The target is a Hint domain-containing protein from Pseudomonas.

Target sequence: MPGNILRKGTLLILSGPANHLHIVMNDPVYSHEHGYDGVLAVNISSIKPGVYYDPSCILTTNCHPFVRWESWVVYKEAAVFDASRLDLKVDAGEIVSHHPVSDDLYNRVRAGFEISRHLPRKIGRFIRQNHF

Starting binder sequence: DDSDAIDILQSIFYELSKKYGVEVDEEIVEIAEKIVRSLKKEEGKYSPELARRAFDAIAEVFEERAALLR

This is the structural model for those sequences.
């Protein structure tokens, strides 16, 4: 259903030269800090030989159709997006919304927010304030 | 950054395999890598424009494969 930005949902969002799969961690919730209904999303990137990666959540090729190569979750780049603006971009075809992640994958990604040494403080605050 | 090629291909393969119903095998990977490498040599950097050109060229590979499977 286009335009639905929901917990466990996925979005292809441009980051640098490539679209990256972003995993939505929560159903939209009003954020006083941001002034809009916010969703926390985090992207994944493939692991490259000799290139640093955050090992807090490593994804194998069998966990989601997007993951063709062993990948990592880029907690450093996690962000709170305006859900209404994302909905508009999905409706306009600017962002592609895809299959939600499984409960198992969601739980693994969620757990990595507690492990990563690179999580921005404001993201940790958002999670705590909204209890997800 | 040279790591961008892998991320570009991961995104392209996801979208095109879904669009055409074609599995990505080693042959498709090799062709797609050559396409991206050629575009990188021509343009000098990875960019959204390079990724769009790669998408279009690789889509032709997927379309051809889908036609063979019909």
């Amino acid at each position: 259903m286009p335009g639905n930005i929901l917990r466990k949902g996925t979005l292809l969002i441009l980051s640098g030269p490539a679209n990256h799969l972003h995993i939505v961690m929560n159903d939209p919730v009003y954020s006083h800090e941001h002034g809009y209904d916010g969703v926390l999303a985090v992207n994944i990137s493939s692991i490259k030989p000799g290139v640093y990666y955050d090992p807090s959540c490593i994804l194998t090729t069998n966990c989601h159709p997007f993951v063709r190569w062993e990948s990592w979750v880029v907690y450093k780049e996690a962000a709170v997006f305006d859900a209404s603006r994302l909905d508009l971009k999905v409706d306009a075809g600017e962002i592609v919304s895809h299959h939600p992640v499984s409960d198992d994958l969601y739980n693994r990604v969620r757990a990595g927010f507690e492990i990563s040494r690179h999580l921005p403080r404001k993201i940790g605050r958002f999670i705590r304030q909204n209890h997800f | 950054d040279d790591s961008d090629a892998i991320d570009i291909l991961q995104s392209i393969f996801y979208e095109l395999s879904k669009k055409y119903g074609v599995e990505v095998d080693e042959e498709i990977v090799e062709i797609a890598e050559k396409i991206v490498r050629s575009l990188k040599k021509e343009e000098g950097k990875y960019s959204p424009e390079l990724a769009r050109r790669a998408f279009d060229a690789i889509a032709e590979v997927f379309e051809e494969r889908a036609a063979l499977l019909r």

All structures and binding outcomes described here are computed predictions, not measurements.

Is predicted binding to the target enhanced by changing the binder with A51S? Yes, it is enhanced. In the binder's third helix, A51 only grazes the target's loop residue P17. Serine adds a hydroxyl that hydrogen bonds to the backbone of P17, and this bond probably outweighs the contact that binder I8 loses with the same proline. The A51S design becomes the current lead.

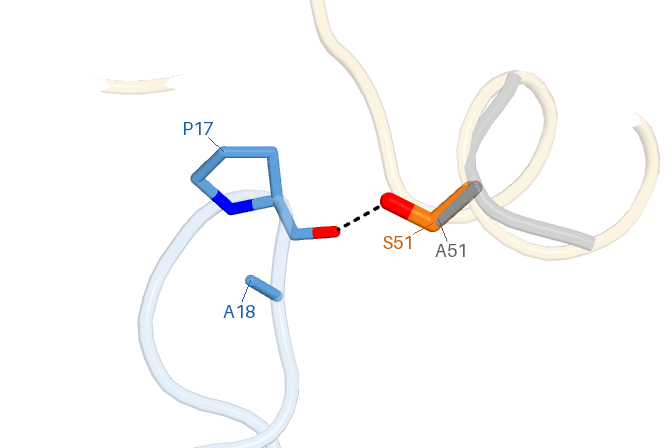
A51S is shown beside target P17 and A18, with the old side chain in gray, the new one in orange and the target's residues in blue. Each close-up shows one of several predicted models, with close polar atoms joined by dashes; the text counts only contacts that most of the models share.

Is the I8F variant predicted to be the better binder here? No, it is predicted to be worse. From the binder's first helix, phenylalanine rests against target P17 and A18, which isoleucine only brushes. However, binder S51 loses its hydrogen bond, binder P48 leaves target P17, and binder K18 leaves target H98. The larger ring seems to win its place at the expense of other contacts, and I8 stays.

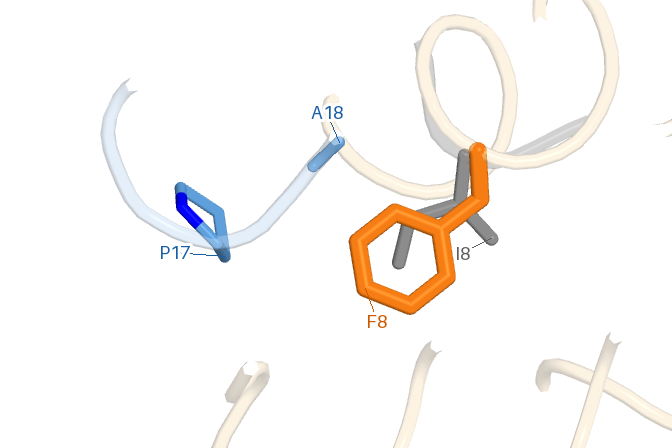
I8F is shown with target P17 and A18.

Does I6H help or hurt predicted binding? It helps a great deal. Both isoleucine and histidine at this first-helix position lie against target W69, so the contacts alone do not explain the gain. One possibility is that a flat, partly polar ring suits the tryptophan better than a branched hydrocarbon does. The current lead now carries I6H+A51S.

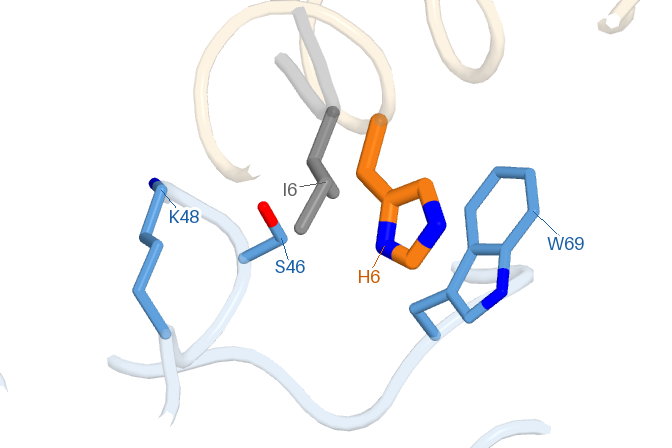
I6H is shown with target S46, K48 and W69.

Would Y14I hurt the binder's modelled grip on the target? Yes, it is expected to weaken binding sharply. Y14, in the first helix, nestles among target L12, H64, P65, F66 and H98. Isoleucine reaches target L21 but gives up H64 and P65, and binder Q10 loses its hydrogen bond to the backbone of target W69. New hydrogen bonds elsewhere do not compensate, suggesting that this site needs the breadth of an aromatic ring. Y14 stays.

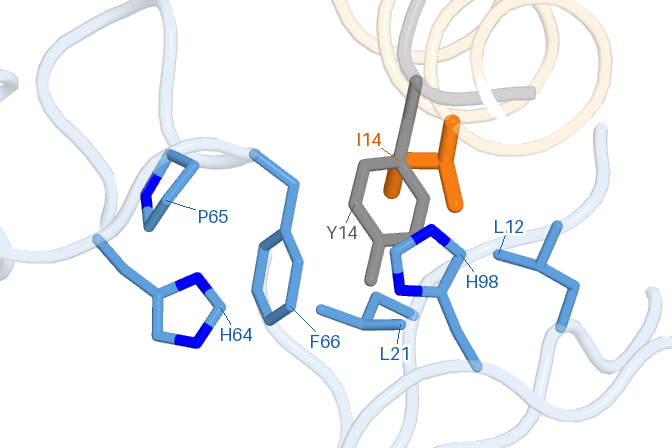
Y14I is shown with target L12, L21, H64, P65, F66 and H98.

Should Q10I be considered a predicted downgrade from the current lead? Yes, a large one. Q10, in the first helix, lies against target F66 and W69 and hydrogen bonds to the backbone of target R68 and W69. An isoleucine side chain cannot make such bonds, which is a likely cause. The variant cannot be placed reliably on the target, so its contacts are unknown, and the change is dropped.

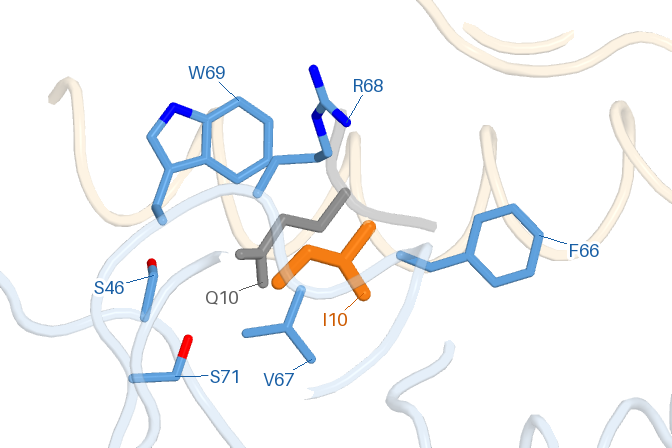
Q10I is shown with target S46, F66, V67, R68, W69 and S71.

Is computed binding enhanced by Q10K? No, it is greatly diminished, and again no trustworthy bound arrangement emerges. Lysine is long and polar, but it replaces a neutral amide, which both donates and accepts hydrogen bonds, with a charged group that only donates. The target backbone at R68 and W69 plausibly prefers the amide. The current lead keeps Q10.

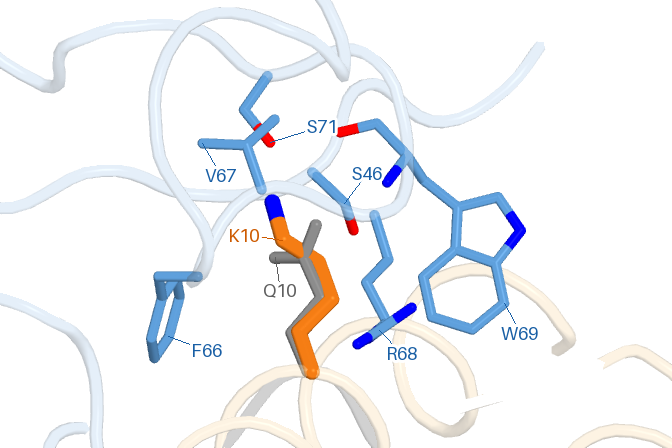
Q10K is laid onto the earlier design's pose, with target S46, F66, V67, R68, W69 and S71.

Is the S51V variant predicted to be the better binder? No, it is predicted to be far worse. Valine has no hydroxyl to offer the backbone of target P17, and it only skims that residue and target A18. Nearby, binder I8 and Y46 lose their contacts with target A18 and P17, respectively. Since alanine also trails serine, this position appears to reward a small hydrogen bond donor, and S51 stays.

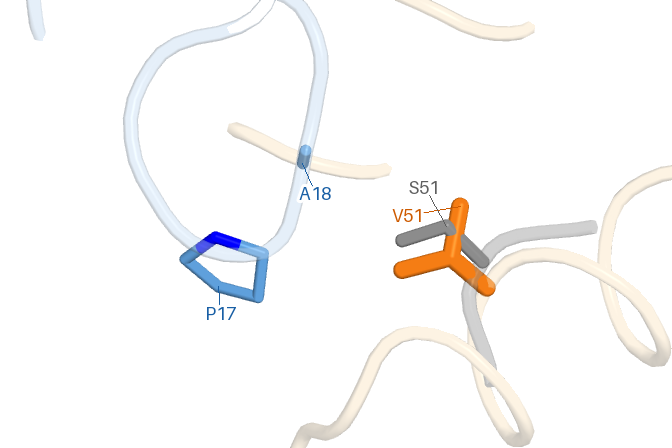
S51V is shown with target P17 and A18.

Does S11D help or hurt in the prediction? It hurts. S11, in the first helix, touches target N19, and aspartate adds hydrogen bonds to that residue's side chain and backbone. Yet binder D7 loses its salt bridge with target K48, and binder P48 parts from target L14. Another negative charge one helical turn from D7 may unsettle its interactions, costing more than the new bonds bring. The change is set aside.

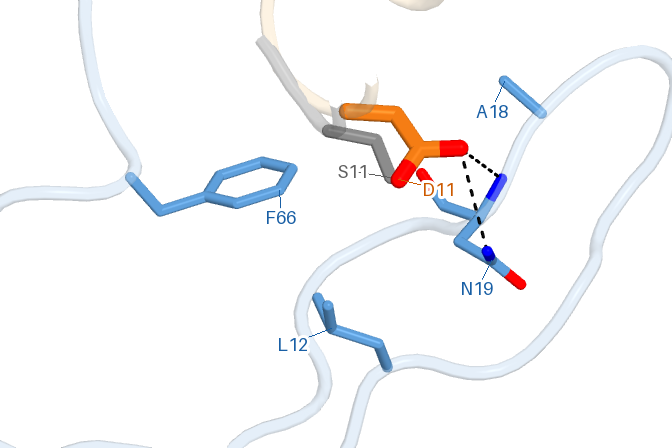
S11D is shown with target L12, A18, N19 and F66.

Would K18N hurt the binder's grip on the target? No, it is predicted to improve it. Late in the first helix, asparagine meets target H98 just as lysine does. The main difference appears at binder Y14, which now touches target H99 and hydrogen bonds to its side chain and backbone, although binder P48 loses target L14. The shorter, neutral residue may let the tyrosine settle more fully. The current lead becomes I6H+K18N+A51S.

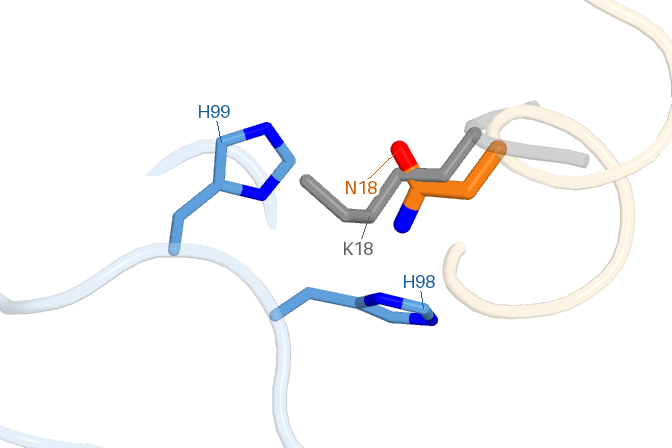
K18N is shown with target H98 and H99.

Should N18A count as a downgrade from the current lead? Yes, it is a predicted downgrade. Alanine scarcely reaches target H98, and binder S11 loses a contact that it makes with target F66 in the current lead. Shortening alone therefore seems not to be what binder position 18 needs: the side chain probably has to be large enough to meet the histidine. N18 stays.

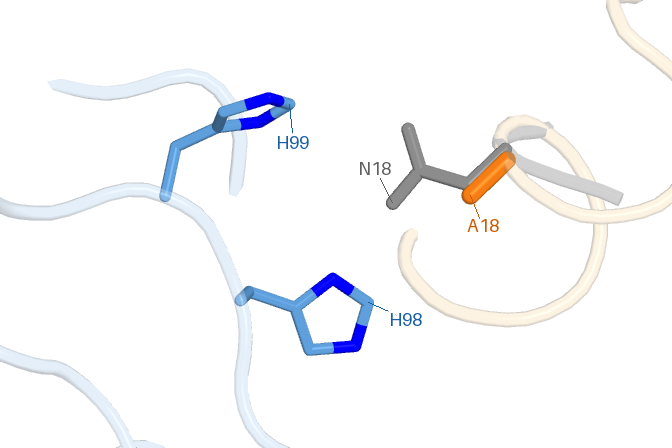
N18A is shown with target H98 and H99.

Is predicted binding enhanced by Q10S? No, it is diminished. Serine still touches target F66, but the contact with target W69 and the hydrogen bonds to the backbone of R68 and W69 disappear. Binder Y14 also lets go of target H99. With isoleucine, lysine and serine all falling short, the position appears to need both the reach and the amide of glutamine, which is retained.

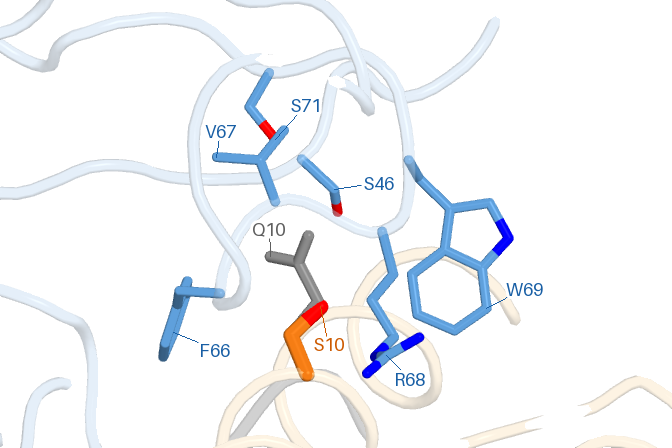
Q10S is shown with target S46, F66, V67, R68, W69 and S71.

Is the D4Y variant predicted to be the better binder? No, it is predicted to be comparable. Near the start of the first helix, aspartate and tyrosine each lean on target P17, and no other contact shifts. Such different side chains faring alike suggests that this position is tolerant. The current lead keeps D4.

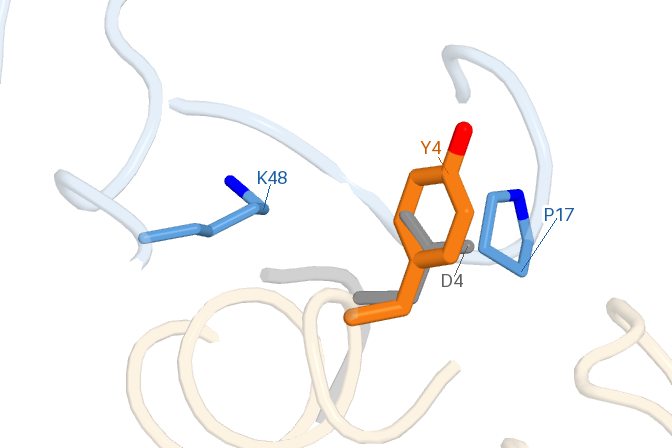
D4Y is shown with target P17 and K48.

Does Y46F help or hurt modelled binding? Neither. Y46 sits in a binder loop and rests against target P17, as does phenylalanine. The change removes only the hydroxyl, so the ring presumably supplies the contact. The current lead stays as it is.

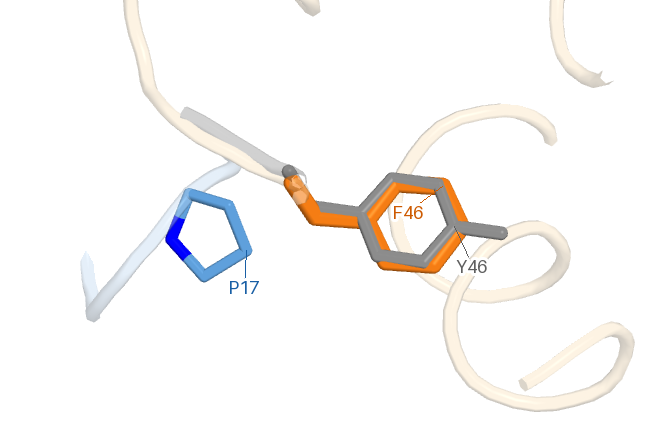
Y46F is shown with target P17.

Would F13W hurt the binder's hold on the target? Yes, it is predicted to weaken binding greatly. In the first helix, either ring lies against target R68 and W69. With tryptophan, binder N18 gains a hydrogen bond to target H98, but binder Y14 loses its packing and side-chain hydrogen bond with target H99, and binder S11 leaves target F66. The bulkier ring may nudge the helix out of position. F13 stays.

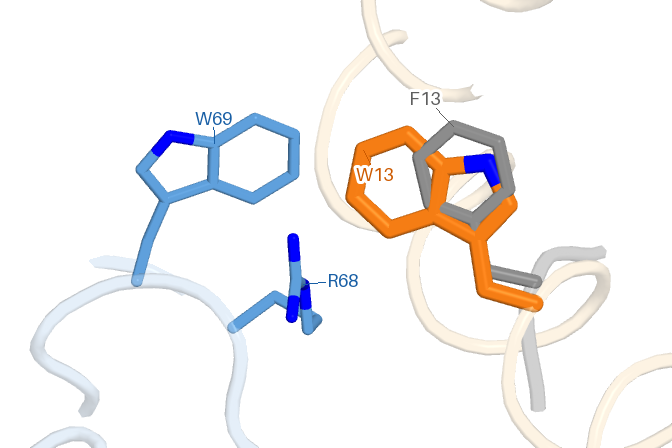
F13W is shown with target R68 and W69.

Is E15N to be regarded as a downgrade from the current lead? Yes, the prediction makes it a downgrade. E15, in the first helix, lies against target L12, whereas asparagine makes only glancing contact with target L12 and V96. Binder D4 and S11 also lose touch with target P17 and F66, respectively. Glutamate's longer carbon stretch may be what suits the leucine, and E15 is kept.

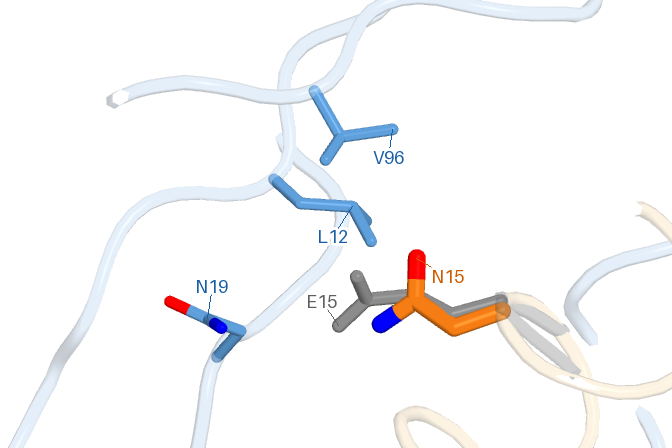
E15N is shown with target L12, N19 and V96.

Is computed binding enhanced by F13Y? No, it is greatly diminished. Tyrosine keeps the contact with target R68 but loses target W69. Binder Y14 loses its hydrogen bonds to target H99, and binder S11 leaves target F66. A new hydrogen bond from binder N18 to target H98 and a contact between binder P48 and target L14 do not make up for this. Tyrosine and tryptophan both add size and a polar group, so the site seems to prefer a plain phenyl ring. F13 stays.

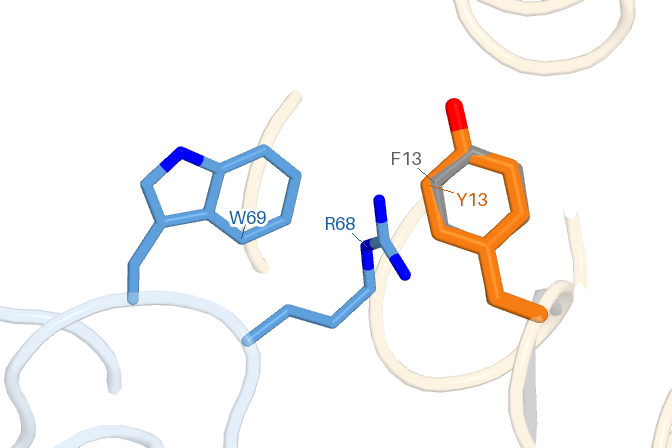
F13Y is shown with target R68 and W69.

The best design overall is I6H+K18N+A51S. It is predicted to bind far better than the starting design, and its interface is modelled with confidence.

Final binder sequence: DDSDAHDILQSIFYELSNKYGVEVDEEIVEIAEKIVRSLKKEEGKYSPELSRRAFDAIAEVFEERAALLR

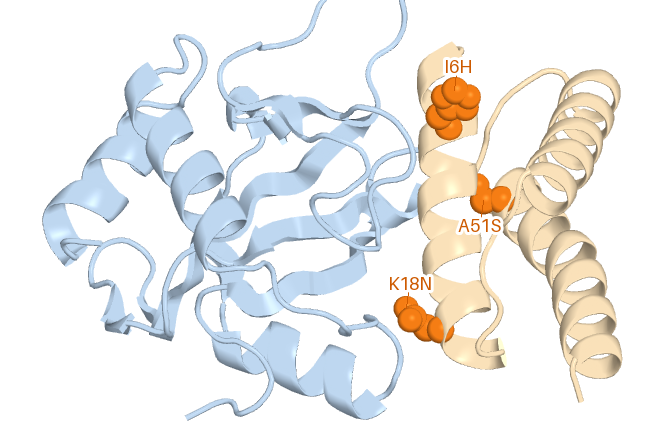
The whole final complex is shown with the target in pale blue, the binder in pale orange and the side chains that differ from the start as orange spheres.

The predictions favor a binder whose first helix carries most of the interface. They favor glutamine at position 10, bonding to the backbone of target R68 and W69, with histidine at 6 and phenylalanine at 13 lying against W69. Tyrosine at 14 spans target L12, H64, P65, F66 and H98, and with asparagine at 18 it also bonds to target H99. Glutamate at 15 supplies the reach to target L12. Binder D7 hydrogen bonds to target H20, S45 and S46, though no step tests its importance. From the third helix, the predictions favor a small hydroxyl-bearing residue at 51 to meet the backbone of target P17, while binder positions 4 and 46 each tolerate the alternative tried.

They disfavor extra bulk at binder positions 8 and 13, a negative charge at 11, loss of the amide at 10 or the ring at 14, shortening E15 or N18, and a nonpolar residue at 51. Across these steps, a new contact tends not to improve predicted binding when it comes at the cost of established hydrogen bonds or a salt bridge.